# Redesigning a minibinder against a DUF2617 family protein

Our target was a DUF2617 family protein from Hymenobacteraceae.

Target sequence: MSEKIYSELQHLPGLPLTKTTRLGHVQFFHFGKAHITNASGLILDVGAWTLEVACHWQLEEAGTVAIRFEDAGIPRDTQALADPTFDPLVPGSNLRDRKLQELVRHQREHLQVQQVAATPDGDIIITFANQQVLHIRPSQGVLETTAYFWRFFSNTGTQEALSFGPNGVERA

Starting binder: GKQKIRADVRAIPGTNKLYVHADIEDDDDGEVTRLVADQIVEPEPEVMRQIQIFGTFQLPLKVNGKTYTVKAELQ

A model of the two together, with the target as the first chain:
Amino acid sequence: MSEKIYSELQHLPGLPLTKTTRLGHVQFFHFGKAHITNASGLILDVGAWTLEVACHWQLEEAGTVAIRFEDAGIPRDTQALADPTFDPLVPGSNLRDRKLQELVRHQREHLQVQQVAATPDGDIIITFANQQVLHIRPSQGVLETTAYFWRFFSNTGTQEALSFGPNGVERA
Amino acid sequence: GKQKIRADVRAIPGTNKLYVHADIEDDDDGEVTRLVADQIVEPEPEVMRQIQIFGTFQLPLKVNGKTYTVKAELQ
């Protein structure tokens, strides 16, 4: 189980974390850089690989949690804190979104993947060149509304996605 | 000719619509045209999903009968 995950994630070392996006409760981490043209002719800036996360995750730095999963419940700044209509599901609205945006904008050259690890519980541990650690943590919590806890896929290749969910790894 | 284009794009909550604000400077060999456009566009749902997942894209935008290629990032 963890060896299959580890083997597939070996596409990541050497790639930078280039972009993060969020759709509802699902967080996307995009690694590397590529372009695709969709069926409508729209050109999209994509990562070479994407990790789609529907479970608990956090960013760790020097043994502490720098970006908490729960920061999504906190408005992004002082102005948003005073807004009674705060909706954490709106992309960009919350502190977690702000912290990720600032990280990628200011530290991109330092967020090259150095190594990856996987656990029997399906956790993913990604260590960057700056020694920050992205920890994907299905062991600590999952979103009840999805069929998977995380997915890993190429945006430019023909490889099948690797999914981890309630029945373990699919396409393992 | 040179074109300097800046765009701010955001999703309108609860809809499949995007609000696009574009600031276009079109310098045709010293003859500068400056345009500001505020438009609402409605991509097909599948295209909207891709825009939301990837966040950065190149959008054709028609302003005063001329089409500009706008590189945009979803806010």

Every structure and binding change here was predicted by computer, not observed.

## 1. Q58->G

We began on a binder strand, where Q58 packed against target I43 and paired with its backbone. Here was the predicted call: binding was down. Glycine kept the backbone hydrogen bond but lost the packing, and its flexibility probably made the strand less stable.

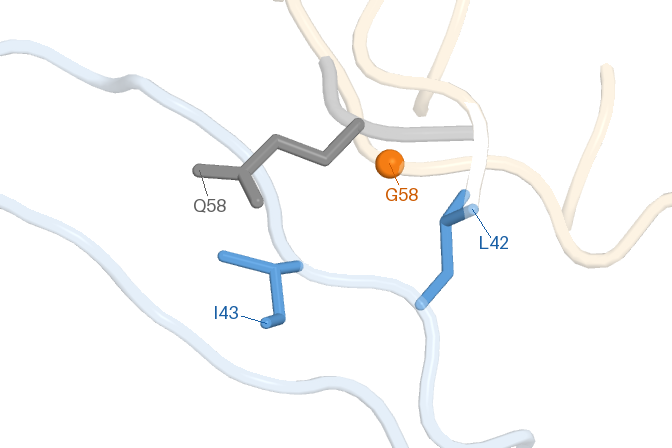
Q58->G beside target L42 and I43, with the old side chain gray, the new one orange and target residues blue. Throughout, dashed lines are the polar contacts of just the one model drawn; the discussion ignores those that don't recur across predictions.

## 2. I51->V and L59->I

Back on the starting design, helical I51 rested on target L42, which strand residue L59 only grazed. The predicted call for this pair: worse. I59 now packed against target L42, while V51 hardly reached L42 or L44. Shortening position 51 may have cost more than was gained, but the replacements were not separated.

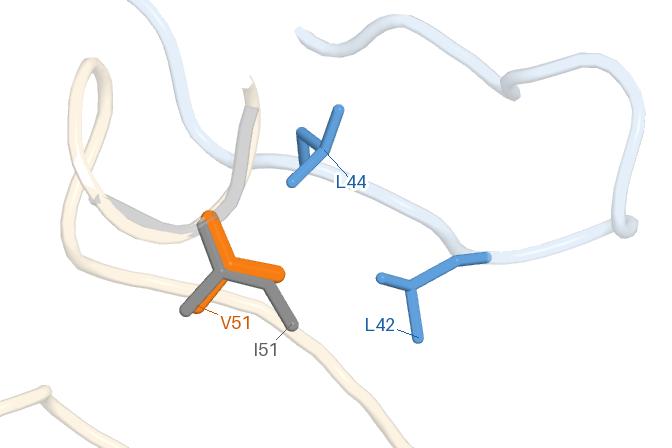
I51->V near target L42 and L44.

## 3. Q50->K

In the binder's helix, Q50 hydrogen-bonded to target N38 and lay against L44. We evaluated lysine there, and the computed call was favorable. K50 packed against target I36, L44 and N155 and hydrogen-bonded to N155, while binder E44 picked up N38. Lysine's longer reach plausibly outweighed a few contacts lost elsewhere. This became the working design.

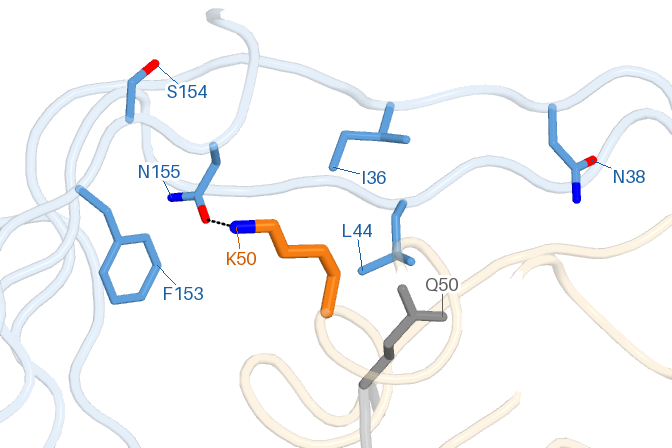
Q50->K among target I36, N38, L44 and N155.

## 4. Q52->L

Further along the helix, Q52 only brushed target L23. We modeled leucine, and it appeared to impair binding severely. L52 did pack against L23, and two backbone hydrogen bonds returned elsewhere, but binder E44 lost target N38 and K50 lost its bond to N155. The interface seemed to shift, though these contacts hardly explained so large a drop.

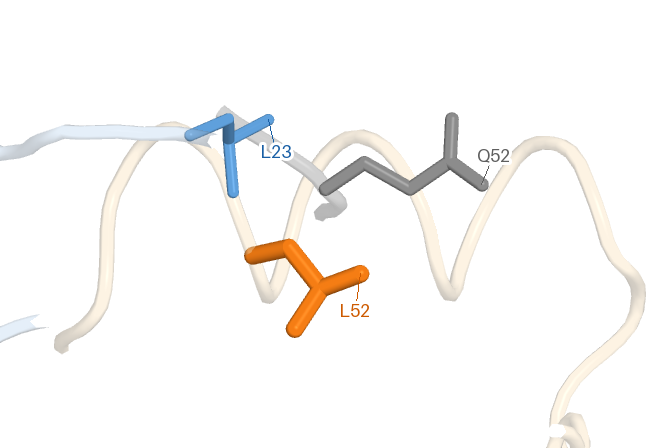
Q52->L beside target L23.

## 5. R49->K and T56->D

Helical R49 formed a salt bridge with target E52, close to the like-charged R151, and strand residue T56 hydrogen-bonded to target K19. In simulations, the double variant was predicted to bind less favorably than the working design. D56 made a salt bridge with K19, but K49 found no stable partner and K50's bond to target N155 disappeared. Aspartate's poor fit to strands might have contributed, though either replacement could have been responsible.

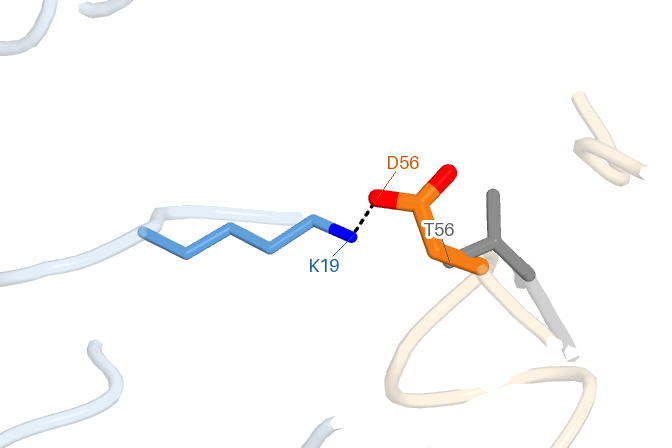
T56->D beside target K19.

## 6. E44->A and I53->V

Binder loop residue E44 hydrogen-bonded to target N38, while I53 packed on target F28 and bonded through its backbone to T21. Here the predicted call was that binding fell sharply. A44 made no lasting contact, whereas V53 kept its partners and added a backbone bond to target H30. Binder K50 and F54 also lost contacts, suggesting a wider disturbance that we could not assign to either replacement.

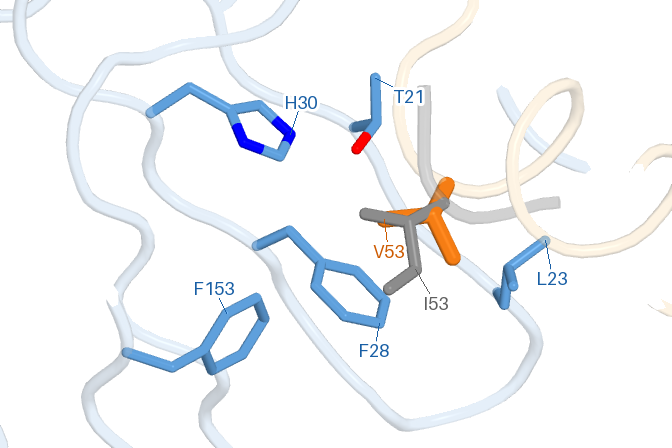
I53->V among target T21, L23, F28 and H30.

## 7. V47->T

Helical V47 sat at the fringe of target N38, L42 and L44. The computed call for threonine: worse. T47 hydrogen-bonded to N38 and packed on L42, but binder E44 lost N38 and K50 lost its bond to target N155. In this setting, the new hydroxyl may simply have displaced an existing partner.

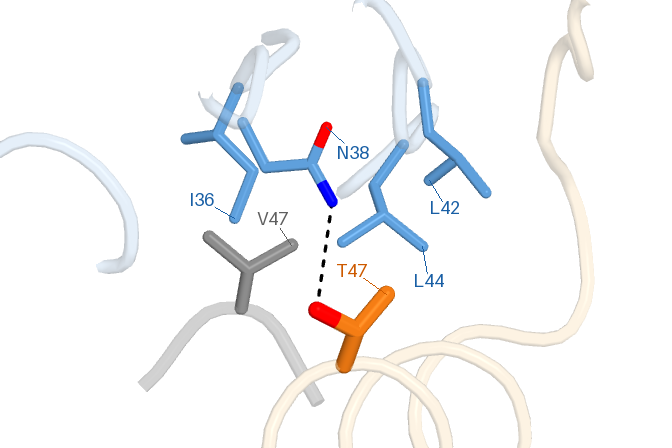
V47->T near target I36, N38, L42 and L44.

## 8. P43->F

P43, in a binder loop, made only glancing contact with target N38 and L42. When phenylalanine was evaluated, the predicted call was favorable. Yet F43 had no steady contact with the target. Instead, binder I53 and T56 regained backbone bonds to target H30 and D45, and Q52 settled on L23, while E44 left N38 and K50 left I36. Removing the rigid proline perhaps let the binder seat differently. We carried this forward alongside K50.

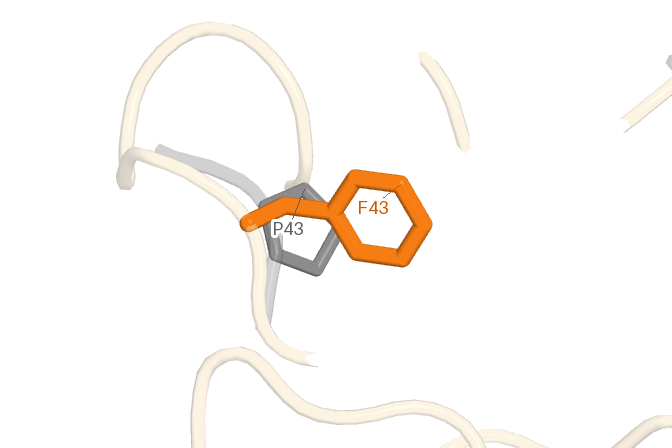
P43->F, with the old binder laid onto the new pose and no target residue near enough to draw.

## 9. Q52->K and Q75->I

Binder Q52 now rested on target L23, and terminal Q75 skimmed target P91. We modeled both replacements together, and they appeared to leave binding essentially unaffected. The new side chains touched the same partners, although binder R49's salt bridge and F54's backbone bond to target K19 vanished. Lysine's hydrocarbon stem could presumably cover L23 as glutamine had. The working design stayed as it was.

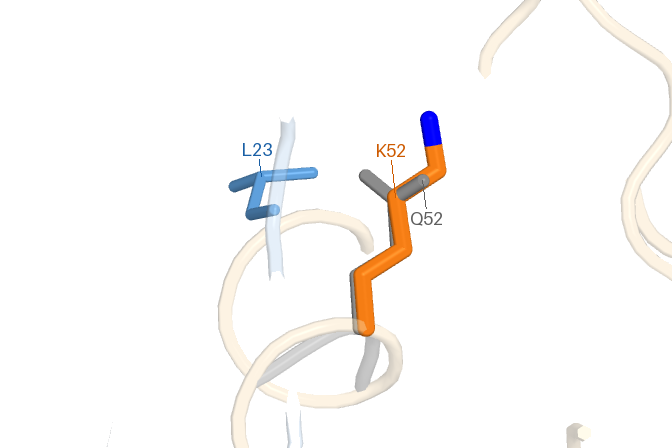
Q52->K beside target L23.

## 10. L59->A

In the working design, strand residue L59 packed against target L42. In simulations of the complex, the alanine variant was predicted to bind less favorably. A59 scarcely reached target G41 and L42, so a single methyl group was probably too small to cover this hydrophobic patch.

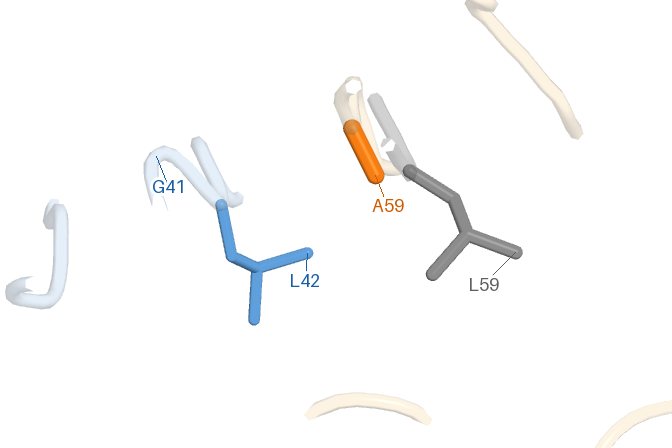
L59->A near target G41 and L42.

## 11. I51->E and Q52->V

These helical neighbors lay against target L42 and L23, respectively. The predicted call here was a steep fall in binding. No reliable bound arrangement emerged, leaving us no new contacts to read. A charge against leucine could have been costly, as could helix-disfavoring valine.

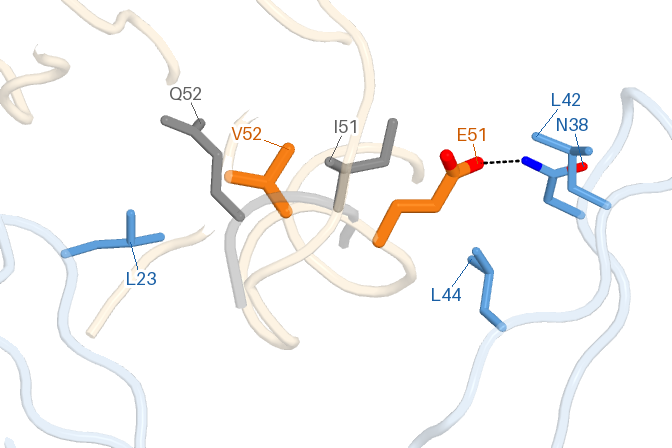
I51->E and Q52->V with target L23, N38, L42 and L44.

## 12. F54->Y

Binder F54 nestled against target H30, V46 and N155, with a backbone bond to K19. The computed call for tyrosine: no real difference. Y54 kept the ring packing and gained a hydrogen bond to N155, but lost the one to K19. That looked like an even trade, and we kept phenylalanine.

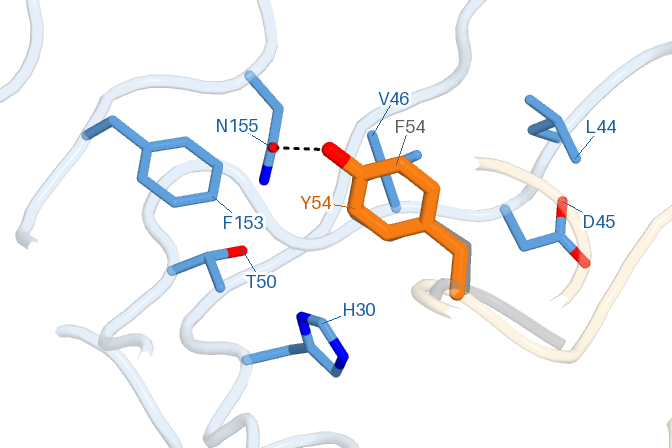
F54->Y among target H30, V46 and N155.

## 13. R49->F

We returned to binder R49 and its salt bridge with target E52. Phenylalanine was evaluated, and the predicted call was unfavorable. F49 exchanged the bridge for packing on target L23, and binder K50 regained I36. A bulky ring may have suited this partly charged edge poorly, though the contacts did not settle it.

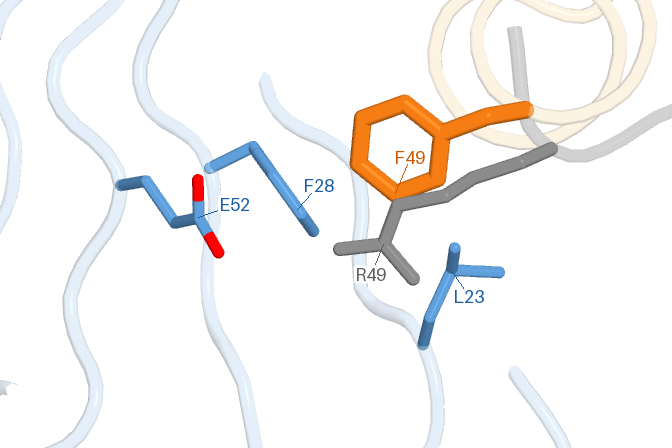
R49->F near target L23, F28 and E52.

## 14. Q58->S

Binder Q58 still paired with the backbone of target I43 and packed against it. We modeled serine, which appeared to leave binding about the same, and was not retained. Like glycine, S58 kept only the backbone bond. The packing therefore seemed dispensable, pointing to flexibility as glycine's likelier problem.

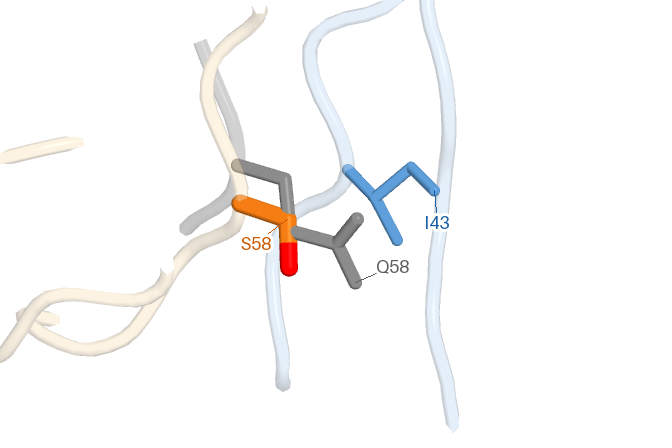
Q58->S beside target I43.

## 15. F54->W and L59->E

Binder F54 lay among target H30, V46 and N155, while L59 covered target L42. In simulations, this variant was predicted to bind far less favorably than the working design. The model could not place it with confidence. Tryptophan might have been too large, or glutamate too polar for L42; this step could not distinguish them.

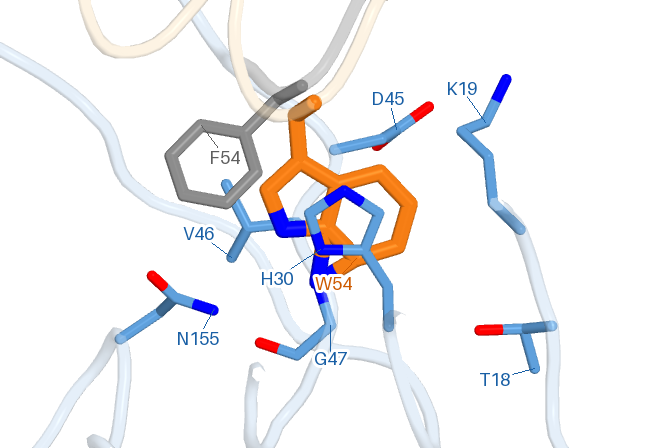
F54->W amid target K19, H30, D45, V46 and N155.

## 16. R49->L

Once more we replaced the binder arginine that bridged to target E52. Here was the predicted call: binding was flat. L49 gave up the bridge and merely grazed target L23. So the bridge seemed optional, and its loss alone was unlikely to explain phenylalanine's result. R49 stayed.

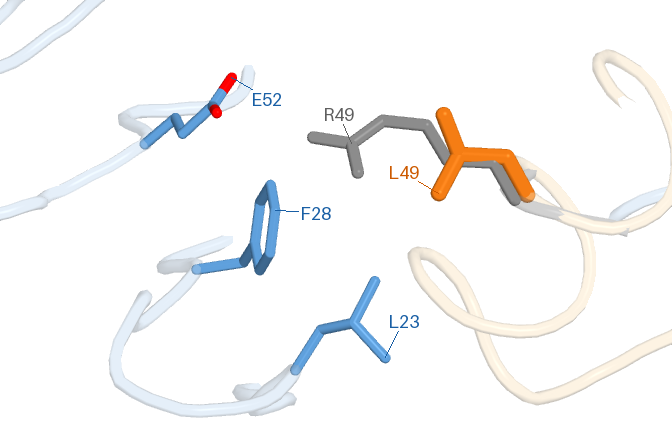
R49->L near target L23, F28 and E52.

## 17. V47->T and Q52->L

Binder V47 lightly touched target N38 and L42, and Q52 packed on target L23. The predicted call for the pair: better, so we kept both. T47 remained peripheral and L52 rested on L23, while binder F54 lost its backbone bond to target K19. These contacts did not explain the gain. Each replacement had fared worse alone before F43 arrived, so their combination or the altered loop may have mattered.

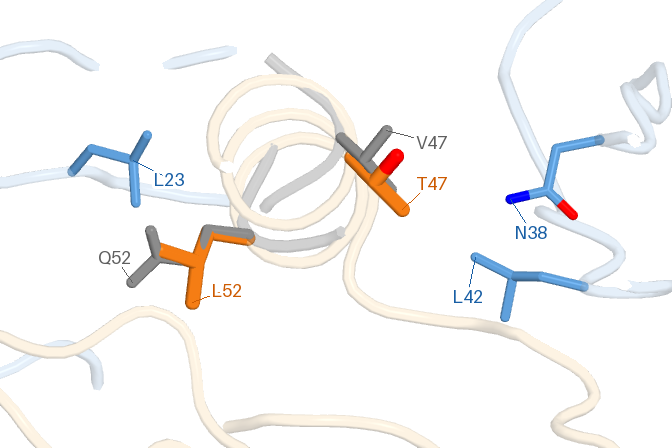
V47->T and Q52->L near target L23, N38 and L42.

## What the predictions favored

The best design carried P43->F, V47->T, Q50->K and Q52->L. It was predicted to bind far better than the start, with a confidently modeled interface.

Final binder: GKQKIRADVRAIPGTNKLYVHADIEDDDDGEVTRLVADQIVEFEPETMRKILIFGTFQLPLKVNGKTYTVKAELQ

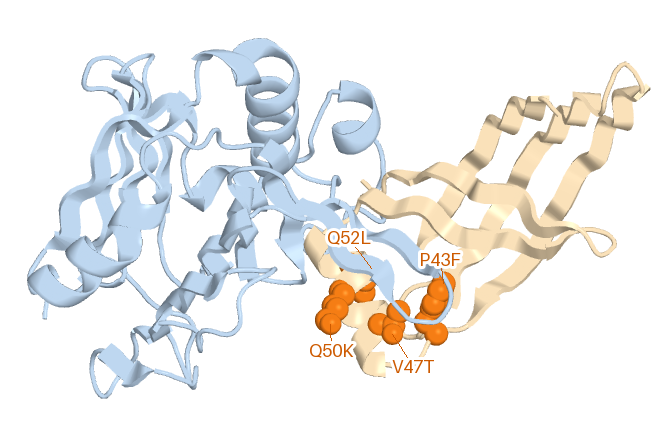
The whole final complex, with the target pale blue, the binder pale orange and side chains differing from the start as orange spheres.

The predictions favored a helix and strand covering the target's hydrophobic strand residues. That meant substantial nonpolar side chains at binder I51, F57 and L59 for target L42, with F57 and the long stem of K50 against L44. Binder I53 covered target F28, and position 54 suited phenylalanine or tyrosine against H30, V46 and N155.

Backbone hydrogen bonds anchored binder I53 to target T21 and H30, T56 to D45, and position 58, where glutamine or serine served, to I43. Binder T56 and E73 supplied polar partners for target K19. Phenylalanine was preferred to proline at binder position 43, while T47 and L52 were favored only together, with F43 present.

The predictions argued against glycine at binder position 58, alanine at 59 and phenylalanine at 49. Acidic residues facing target L42, tryptophan at 54, aspartate at 56 and shorter side chains at 51 or 53 were also suspect, though each was tried only alongside another replacement.